# Side-chain swaps in a minibinder against a Bacteroidia SCP domain-containing protein

The target is an SCP domain-containing protein from Bacteroidia.

Target sequence: MNKVFYAACLVFLSGIFISCSKNDIDFNEPTPKNNIDLQKLLELVNNVRSEGTTCGSTYYPPVGSIVWNGKLEIAALKHSKDMMDNNFFSHTSSNGDTFLTRIGDAGYIYSSAGENIAMGYPSEESVMNGWLTSQGHCANIMNSSFTEMGVGRVENYWTQDFGKPKE

Starting minibinder: MTLEEYVKRFNEKKEDGDDMSVEEFADSITPESLETYKKFFAKNFGEEFDVEELRNEVEAYRASQ

Computed backbone of the complex, before any changes:
């Protein structure tokens, strides 16, 4: 019988921990469920990046593929939950944080970053269409500096975070 | 309110930087997202809006396209 034990910093007597057990409780802090098809969304983004597109009136030629980053996903997911919980739609958190602060707090060390948000879209295809028809969102998707992204969806709030990791 | 008025009011309160078009707004409306928009409008305008009215406006818009 294994008891729940935590306490990387305290005594592991007979398997008793204070707040941290590595073996008996998976105490990964719960993140909100991410209501997306990750492979579909990554494919949609990379298809448009590989083909190039016009954002507003500006042509963006093909750029490199983007890869998924779990820290960017966590930052995005927390923001979508914040917007859903507090019924607002802004790049600024309910507590006043910027998207750059959220990304850094998730442990992503960036040299550059960007963010798209959306509300209401029912699918990956529809949110991508919405973003691509907006010049600013489209420009983020086509930004050659970004090499990683993460997307979080909670109910009908979407956040897409982009980054270039610091070397 | 008309669909255009819904879109205008949404665009006035969102802080995304880019306005949604009527087409984009209509594309974002589903039975599920109607509840999301209802909560948004209640919080930001202090109003409960008529979900059936918005649904009907979107359906009429879609039929006209």
């Amino acid at each position: 019988m294994n008891k729940v034990f935590y306490a990387a910093c305290l005594v592991f007597l007979s398997g008793i921990f204070i707040s941290c057990s590595k073996n008996d409780i998976d105490f990964n802090e719960p993140t909100p469920k991410n209501n997306i098809d990750l492979q579909k969304l990554l494919e949609l983004v990379n298809n448009v990046r590989s083909e190039g597109t016009t954002c507003g009136s500006t042509y963006y030629p093909p750029v490199g593929s983007i890869v998924w980053n779990g820290k960017l996903e966590i930052a995005a997911l927390k923001h979508s939950k914040d917007m859903m919980d507090n019924n607002f739609f802004s790049h600024t958190s309910s507590n006043g944080d910027t998207f750059l602060t959220r990304i850094g707090d998730a442990g992503y060390i960036y040299s550059s970053a960007g963010e798209n948000i959306a509300m209401g879209y029912p699918s990956e295809e529809s949110v991508m269409n919405g973003w691509l028809t907006s010049q600013g969102h489209c420009a983020n998707i086509m930004n050659s500096s970004f090499t990683e992204m993460g997307v979080g969806r909670v109910e009908n709030y979407w956040t897409q975070d982009f980054g270039k990791p610091k070397e | 309110m008309t669909l255009e008025e819904y879109v205008k009011r949404f665009n006035e309160k969102k802080e995304d930087g880019d306005d949604m078009s009527v087409e984009e707004f209509a594309d974002s409306i589903t039975p599920e997202s109607l509840e999301t928009y209802k909560k948004f409008f209640a919080k930001n305008f202090g109003e409960e809006f008529d979900v059936e009215e918005l649904r009907n406006e979107v359906e009429a818009y879609r039929a006209s396209q």

All structures and changes in binding described here are computed predictions, not measurements.

## 1. F10->K/E32->R

The F10->K/E32->R mutant underperforms the starting design in silico. It replaces an aromatic ring in the binder's first helix with a positive charge and reverses a charge in the third. Neither sequence is placed reliably on the target, so contacts cannot explain the drop. Both swaps are discarded.

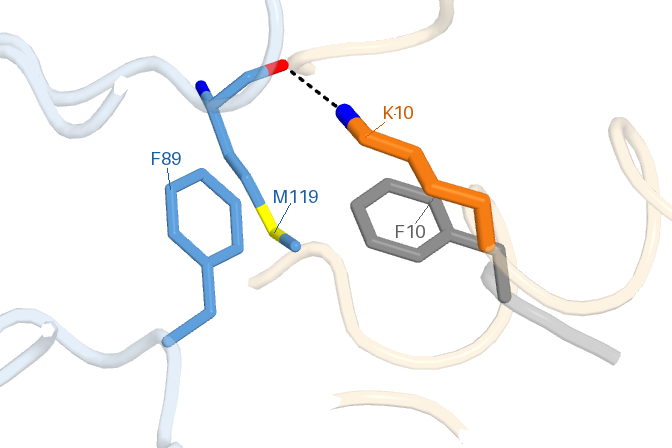
F10->K near target F89 and M119, with the old side chain in gray, the new one in orange and target residues in blue. In every panel, a dashed line is a polar contact in that particular model; only those that persist from model to model count as bonds in the text.

## 2. D18->L/E24->D/T36->H

Predicted affinity is lower for D18->L/E24->D/T36->H than for the starting design. The swaps remove a loop charge, shorten an acid in helix 2 and add an imidazole to helix 3. The binding mode remains uncertain, and no single swap can be blamed. The starting design stays as the current lead.

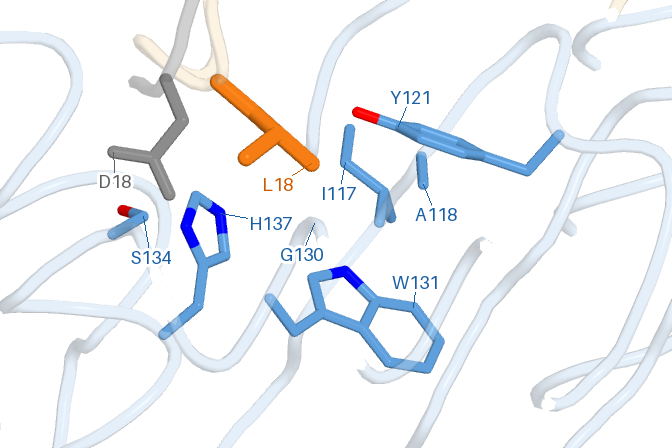
D18->L with target I117, A118, Y121, G130, W131, S134 and H137, the old binder overlaid on the new pose.

## 3. K14->V

K14->V outperforms the current lead by a wide margin in silico. With lysine at this loop position the binder has no dependable placement; with valine, the side chain rests against target F89. A compact hydrocarbon probably suits that aromatic ring better than a long, charged chain does. The mutant becomes the current lead.

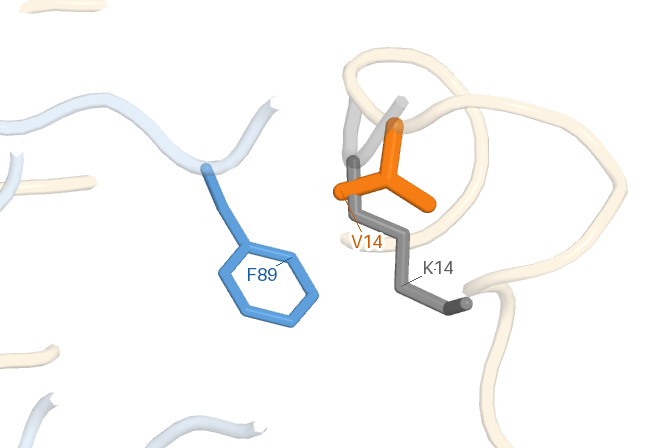
K14->V beside target F89.

## 4. N44->Q

With N44->Q, predicted affinity is higher. In helix 3 of the binder, both the old and the new amide form a hydrogen bond to the backbone of target N87. The extra methylene may let glutamine reach it with less strain, although the contacts themselves show no difference. The swap is kept.

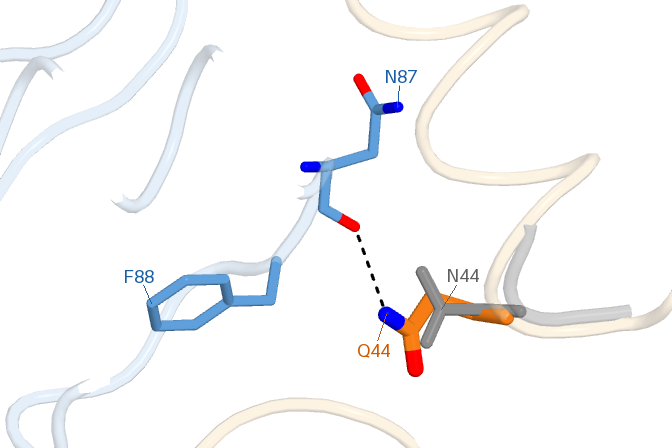
N44->Q with target N87 and F88.

## 5. E15->D/D19->E/K39->R

The E15->D/D19->E/K39->R mutant outperforms the current lead in silico. In the binder's loop, D15 keeps the hydrogen bond to the backbone of target H91, but trades packing against H91 for packing and a hydrogen bond with target S90. Position 19 makes no lasting contact in either form. In helix 3, K39 only grazes target N87, whereas R39 forms a salt bridge with target E155. Binder E24 also gains contact with target T133.

The new polar pairings at 15 and 39 plausibly drive the gain, but neither is tested alone. All three swaps carry forward.

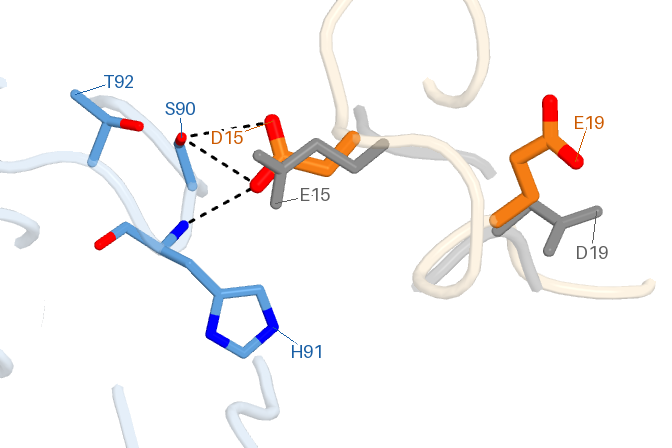
E15->D/D19->E with target S90, H91 and T92.

## 6. E32->D

E32->D leaves predicted affinity essentially unchanged. Either acid in helix 3 merely brushes target N156, so shortening the side chain probably has little to disturb. The current lead keeps E32.

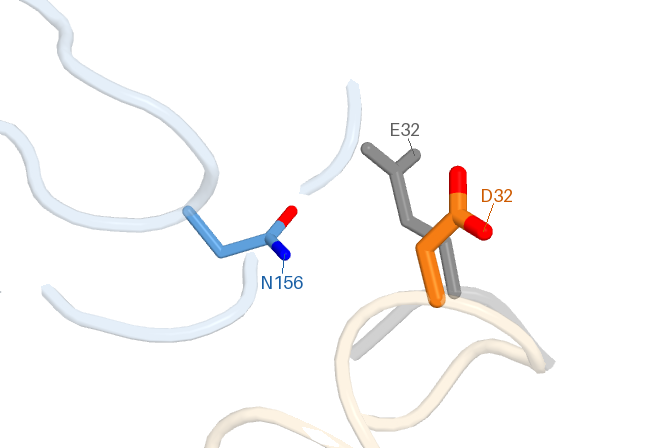
E32->D near target N156.

## 7. S33->A

Predicted affinity is far lower after S33->A. Serine in helix 3 fits against target G120 and N156, while alanine retains only G120. The backbone of binder E32 gains a hydrogen bond to N156, but binder E24 loses its backbone hydrogen bond to target Y121 and its contact with T133. Losses in another helix suggest that the small polar side chain helps seat the whole binder. S33 stays.

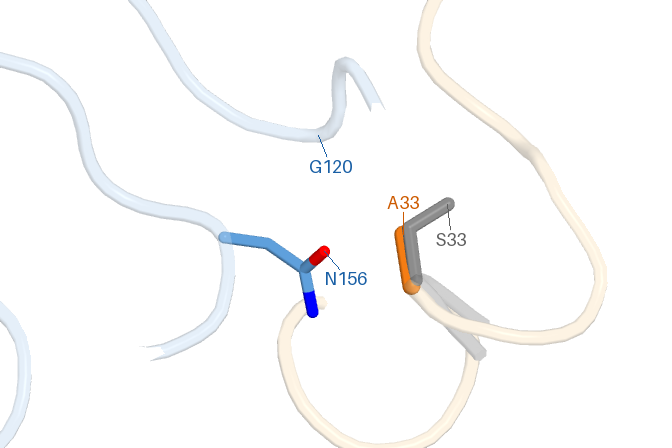
S33->A with target G120 and N156.

## 8. Y37->F/K43->R

Y37->F/K43->R performs on a par with the current lead in silico. Without its hydroxyl, binder residue 37 loses a hydrogen bond to the backbone of target M119, yet the ring still lies against M119 and now also meets G120. R43 contacts target N87 as lysine does. Binder R39 gains a hydrogen bond to N87, and E24 loses contact with target T133. The hydroxyl seems dispensable here, though the changes could offset each other. Neither swap is kept.

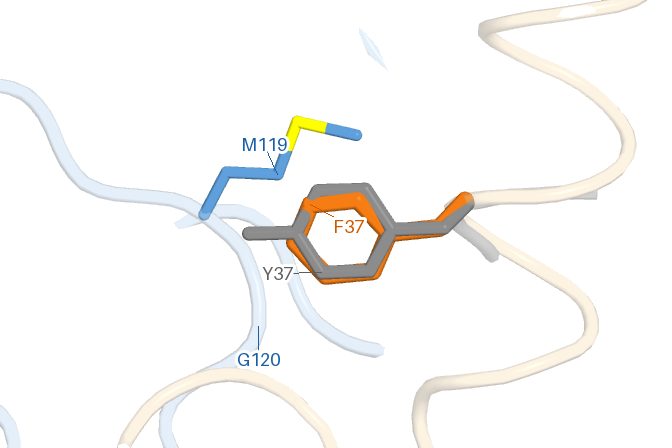
Y37->F with target M119 and G120.

## 9. E24->D/E32->R

Predicted affinity is about the same for E24->D/E32->R. In helix 2, E24 bonds to target Y121 through its backbone and leans against T133; D24 instead forms a hydrogen bond to T133, perhaps an even exchange. R32 stays at the fringe of target N156 despite the reversed charge, and binder D15 regains packing against target H91. The current lead is unchanged.

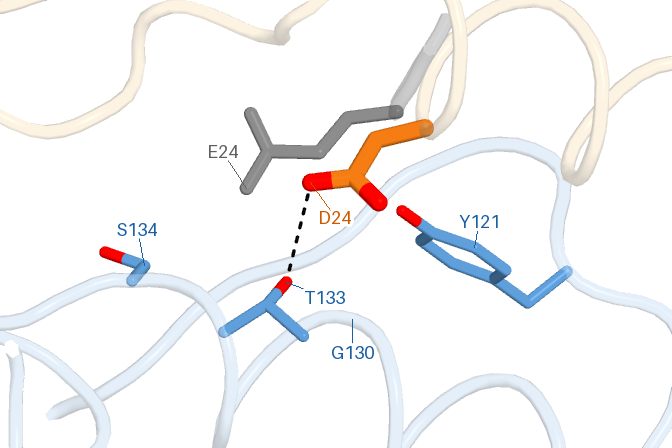
E24->D with target Y121, G130, T133 and S134.

## 10. F40->S

F40->S underperforms severely in silico. The phenylalanine in helix 3 nestles against target F88 and M119, and with serine the binder is no longer placed with any certainty. A small polar group cannot cover these hydrophobic side chains, which suggests that F40 anchors the complex. The swap is rejected.

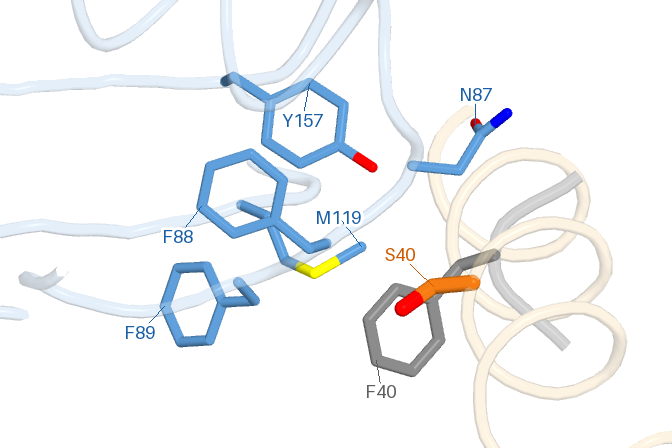
F40->S with target N87, F88, F89, M119 and Y157.

## 11. F40->L

F40->L gives lower predicted affinity, though the drop is smaller than with serine. Leucine still contacts target F88 and M119, but binder Y37 and Q44 lose their hydrogen bonds to the backbones of target M119 and N87. New contacts from binder D15 to target H91 and from R39 to N87 do not compensate. Hydrophobicity apparently preserves the pose, while the larger, flat ring may position helix 3 better. F40 is retained.

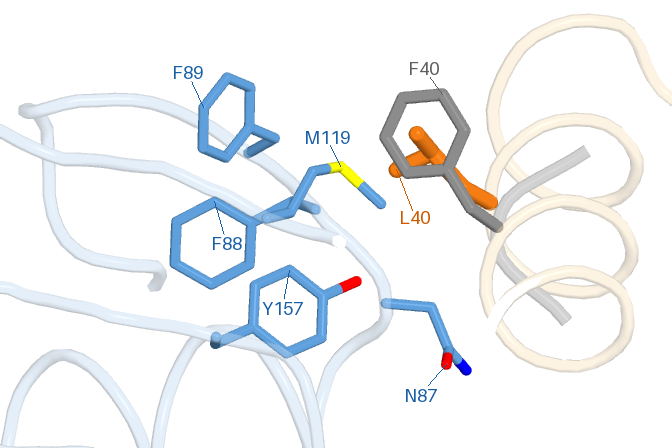
F40->L with target N87, F88, F89, M119 and Y157.

## 12. E24->V

The E24->V mutant underperforms the current lead in silico. Valine has only glancing contact with target Y121 and T133, and the backbone hydrogen bond to Y121 disappears. Since aspartate is tolerated in mutant 9, the likelier problem is a branched, nonpolar side chain at a polar site, more than length alone. The swap is dropped.

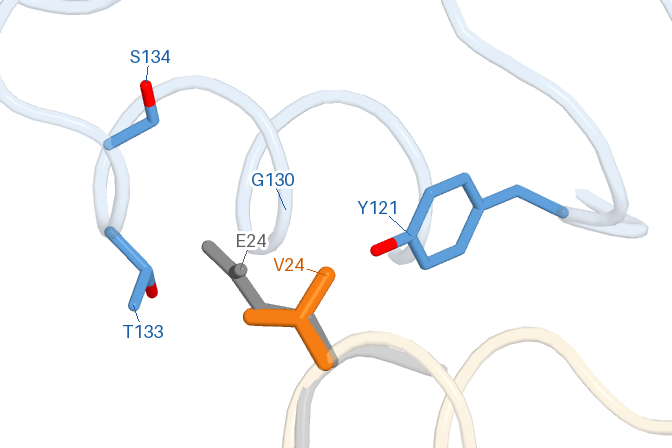
E24->V with target Y121, G130, T133 and S134.

## 13. S21->T/E24->Q

For S21->T/E24->Q, predicted affinity is higher. Binder Q24 keeps the backbone hydrogen bond to target Y121 and adds hydrogen bonds to T133 and the backbone of G130. Unlike a carboxylate, its amide can donate to a backbone carbonyl, which may explain the gain. Binder D15 also packs against target H91 again. Loop position 21 has no persistent target contact as either residue, but an indirect contribution is not excluded. This mutant becomes the current lead.

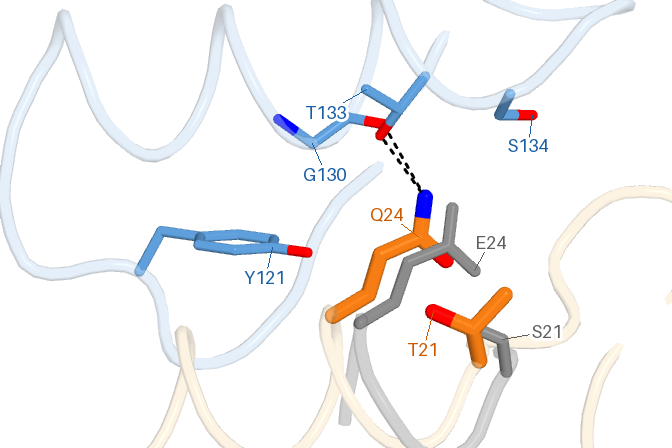
S21->T/E24->Q with target Y121, G130, T133 and S134.

## 14. G17->A/S33->Q

G17->A/S33->Q substantially underperforms in silico. Loop residue 17 only skims target S134 and H137 in either form. Q33 keeps serine's contacts with target G120 and N156, reaches P122 and forms a hydrogen bond to N156. Binder D18, S28 and T36 also gain contacts, but D15 loses its packing against target S90 and H91, and M20 leaves target M119.

Added bulk at 33 may shift the binder, or alanine may restrict a loop that needs glycine's flexibility. Either way, new contacts do not guarantee a better prediction, and neither swap is kept.

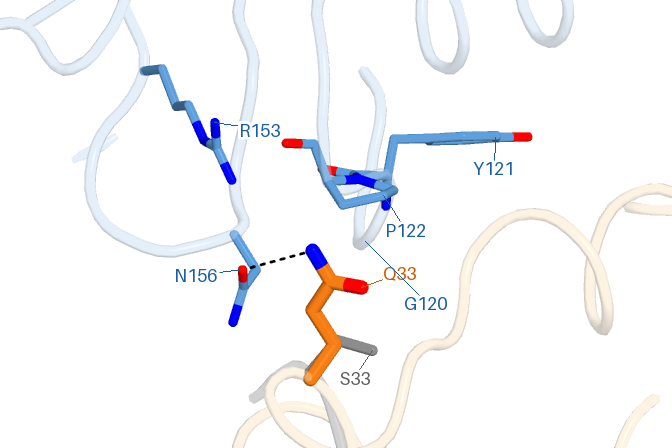
S33->Q with target G120, Y121, P122, R153 and N156.

## 15. V14->I/T36->N/Q44->I

Predicted affinity is much lower with V14->I/T36->N/Q44->I. Binder I14 still meets target F89. T36 forms a hydrogen bond to target N156 and sits against N156 and Y157, whereas N36 bonds only to E155, and binder R39 loses its salt bridge to that residue. I44 cannot replace glutamine's hydrogen bond to the backbone of target N87.

Binder Y37 gains contacts with target G120 and N156, while D15 loses packing against H91 and M20 against M119. Disrupted polar pairing along helix 3 is a plausible cause, but no swap is isolated. All are discarded.

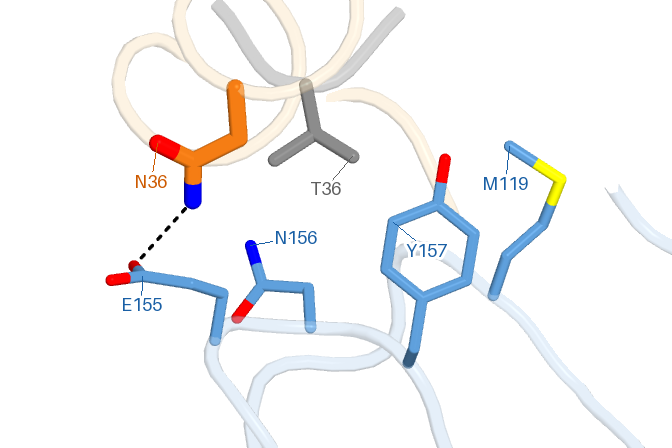
T36->N with target M119, E155, N156 and Y157.

## 16. F10->Y/R39->Y

In silico, F10->Y/R39->Y underperforms by a large margin. F10 in helix 1 spans target F89 and M119, but tyrosine keeps only M119. Y39 gives up the salt bridge to target E155 and scarcely reaches N87. Binder F40 loses contact with F89 and M20 with M119, although D18 and T36 pick up those respective target residues. Both the disturbed hydrophobic cluster and the missing charge pair may contribute. The current lead stands.

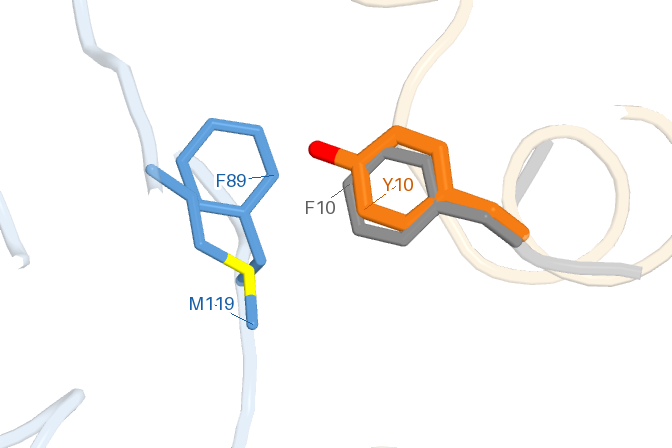
F10->Y with target F89 and M119.

## 17. E32->Q

E32->Q makes no appreciable difference to predicted affinity. The neutral amide remains as peripheral to target N156 as the acid is. Together with mutants 6 and 9, this suggests that neither charge nor length matters much at binder position 32. The swap is not adopted.

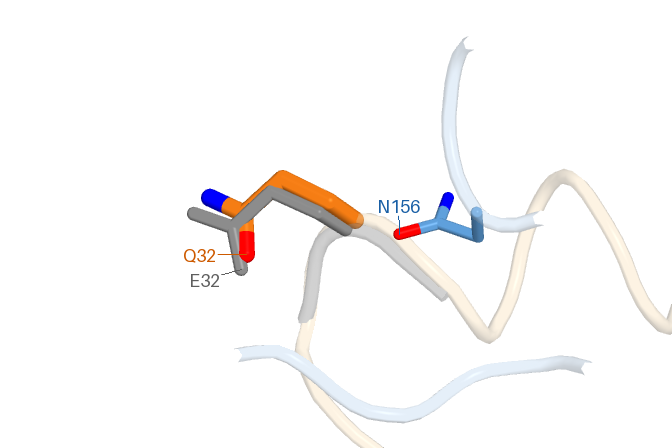
E32->Q near target N156.

## 18. S33->Y/K43->H

Predicted affinity is sharply lower for S33->Y/K43->H. Binder Y33 keeps contact with target N156, exchanges G120 for P122 and forms a hydrogen bond to R153. H43 contacts target N87 as lysine does. Farther away, binder Q24 loses its hydrogen bonds to target Y121 and G130, and F40 loses F89. The ring at 33 may wedge the binder out of position, though H43 could share the blame. Both swaps are rejected.

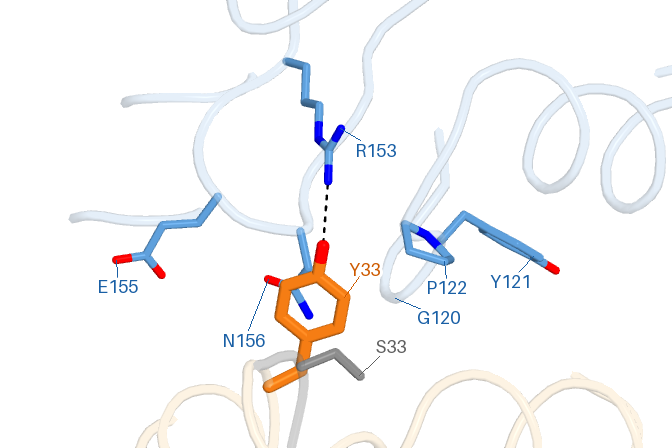
S33->Y with target G120, Y121, P122, R153, E155 and N156.

## The final design and what the target favors

The best design is mutant 13, which carries K14->V/E15->D/D19->E/S21->T/E24->Q/K39->R/N44->Q. It far outperforms the starting design in silico and has a confidently predicted interface.

Final sequence: MTLEEYVKRFNEKVDDGDEMTVEQFADSITPESLETYKRFFAKQFGEEFDVEELRNEVEAYRASQ

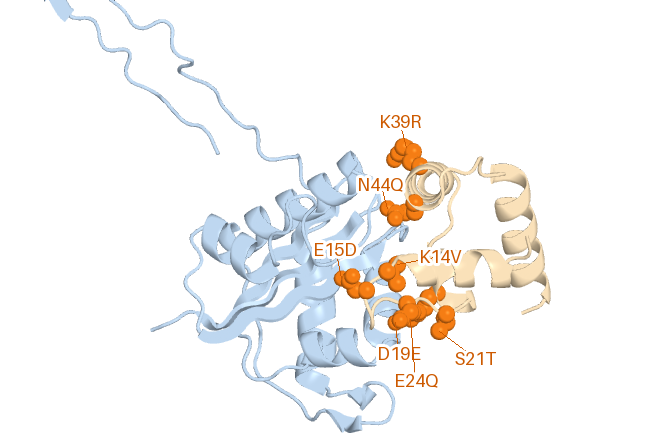
The final complex, with the target in pale blue, the binder in pale orange and side chains that differ from the start as orange spheres.

The predictions favor hydrophobic cover for target F88, F89 and M119. Binder F40 contacts this whole patch and does better than leucine or serine, while a compact nonpolar residue at 14 suits F89. Binder F10, M20 and Y37 complete the cluster.

Around that patch, the predictions favor polar groups of suitable reach. Binder D15 pairs with target S90 and H91, D18 with H91 and H137, Q24 with Y121, G130 and T133, T36 with N156, R39 with E155, and Q44 with the backbone of N87. Of these, only Q44 is shown to help by a single swap. Serine is preferred at binder position 33, against target G120 and N156, as every mutant that replaces it fares far worse. Position 32 is permissive.

The predictions argue against lysine at 14, valine at 24, a smaller side chain at 40 and alanine at 33. With less certainty, because the swaps come in combination, they also disfavor bulk at 33, polar groups at 10 and loss of the polar pairings at 36, 39 and 44.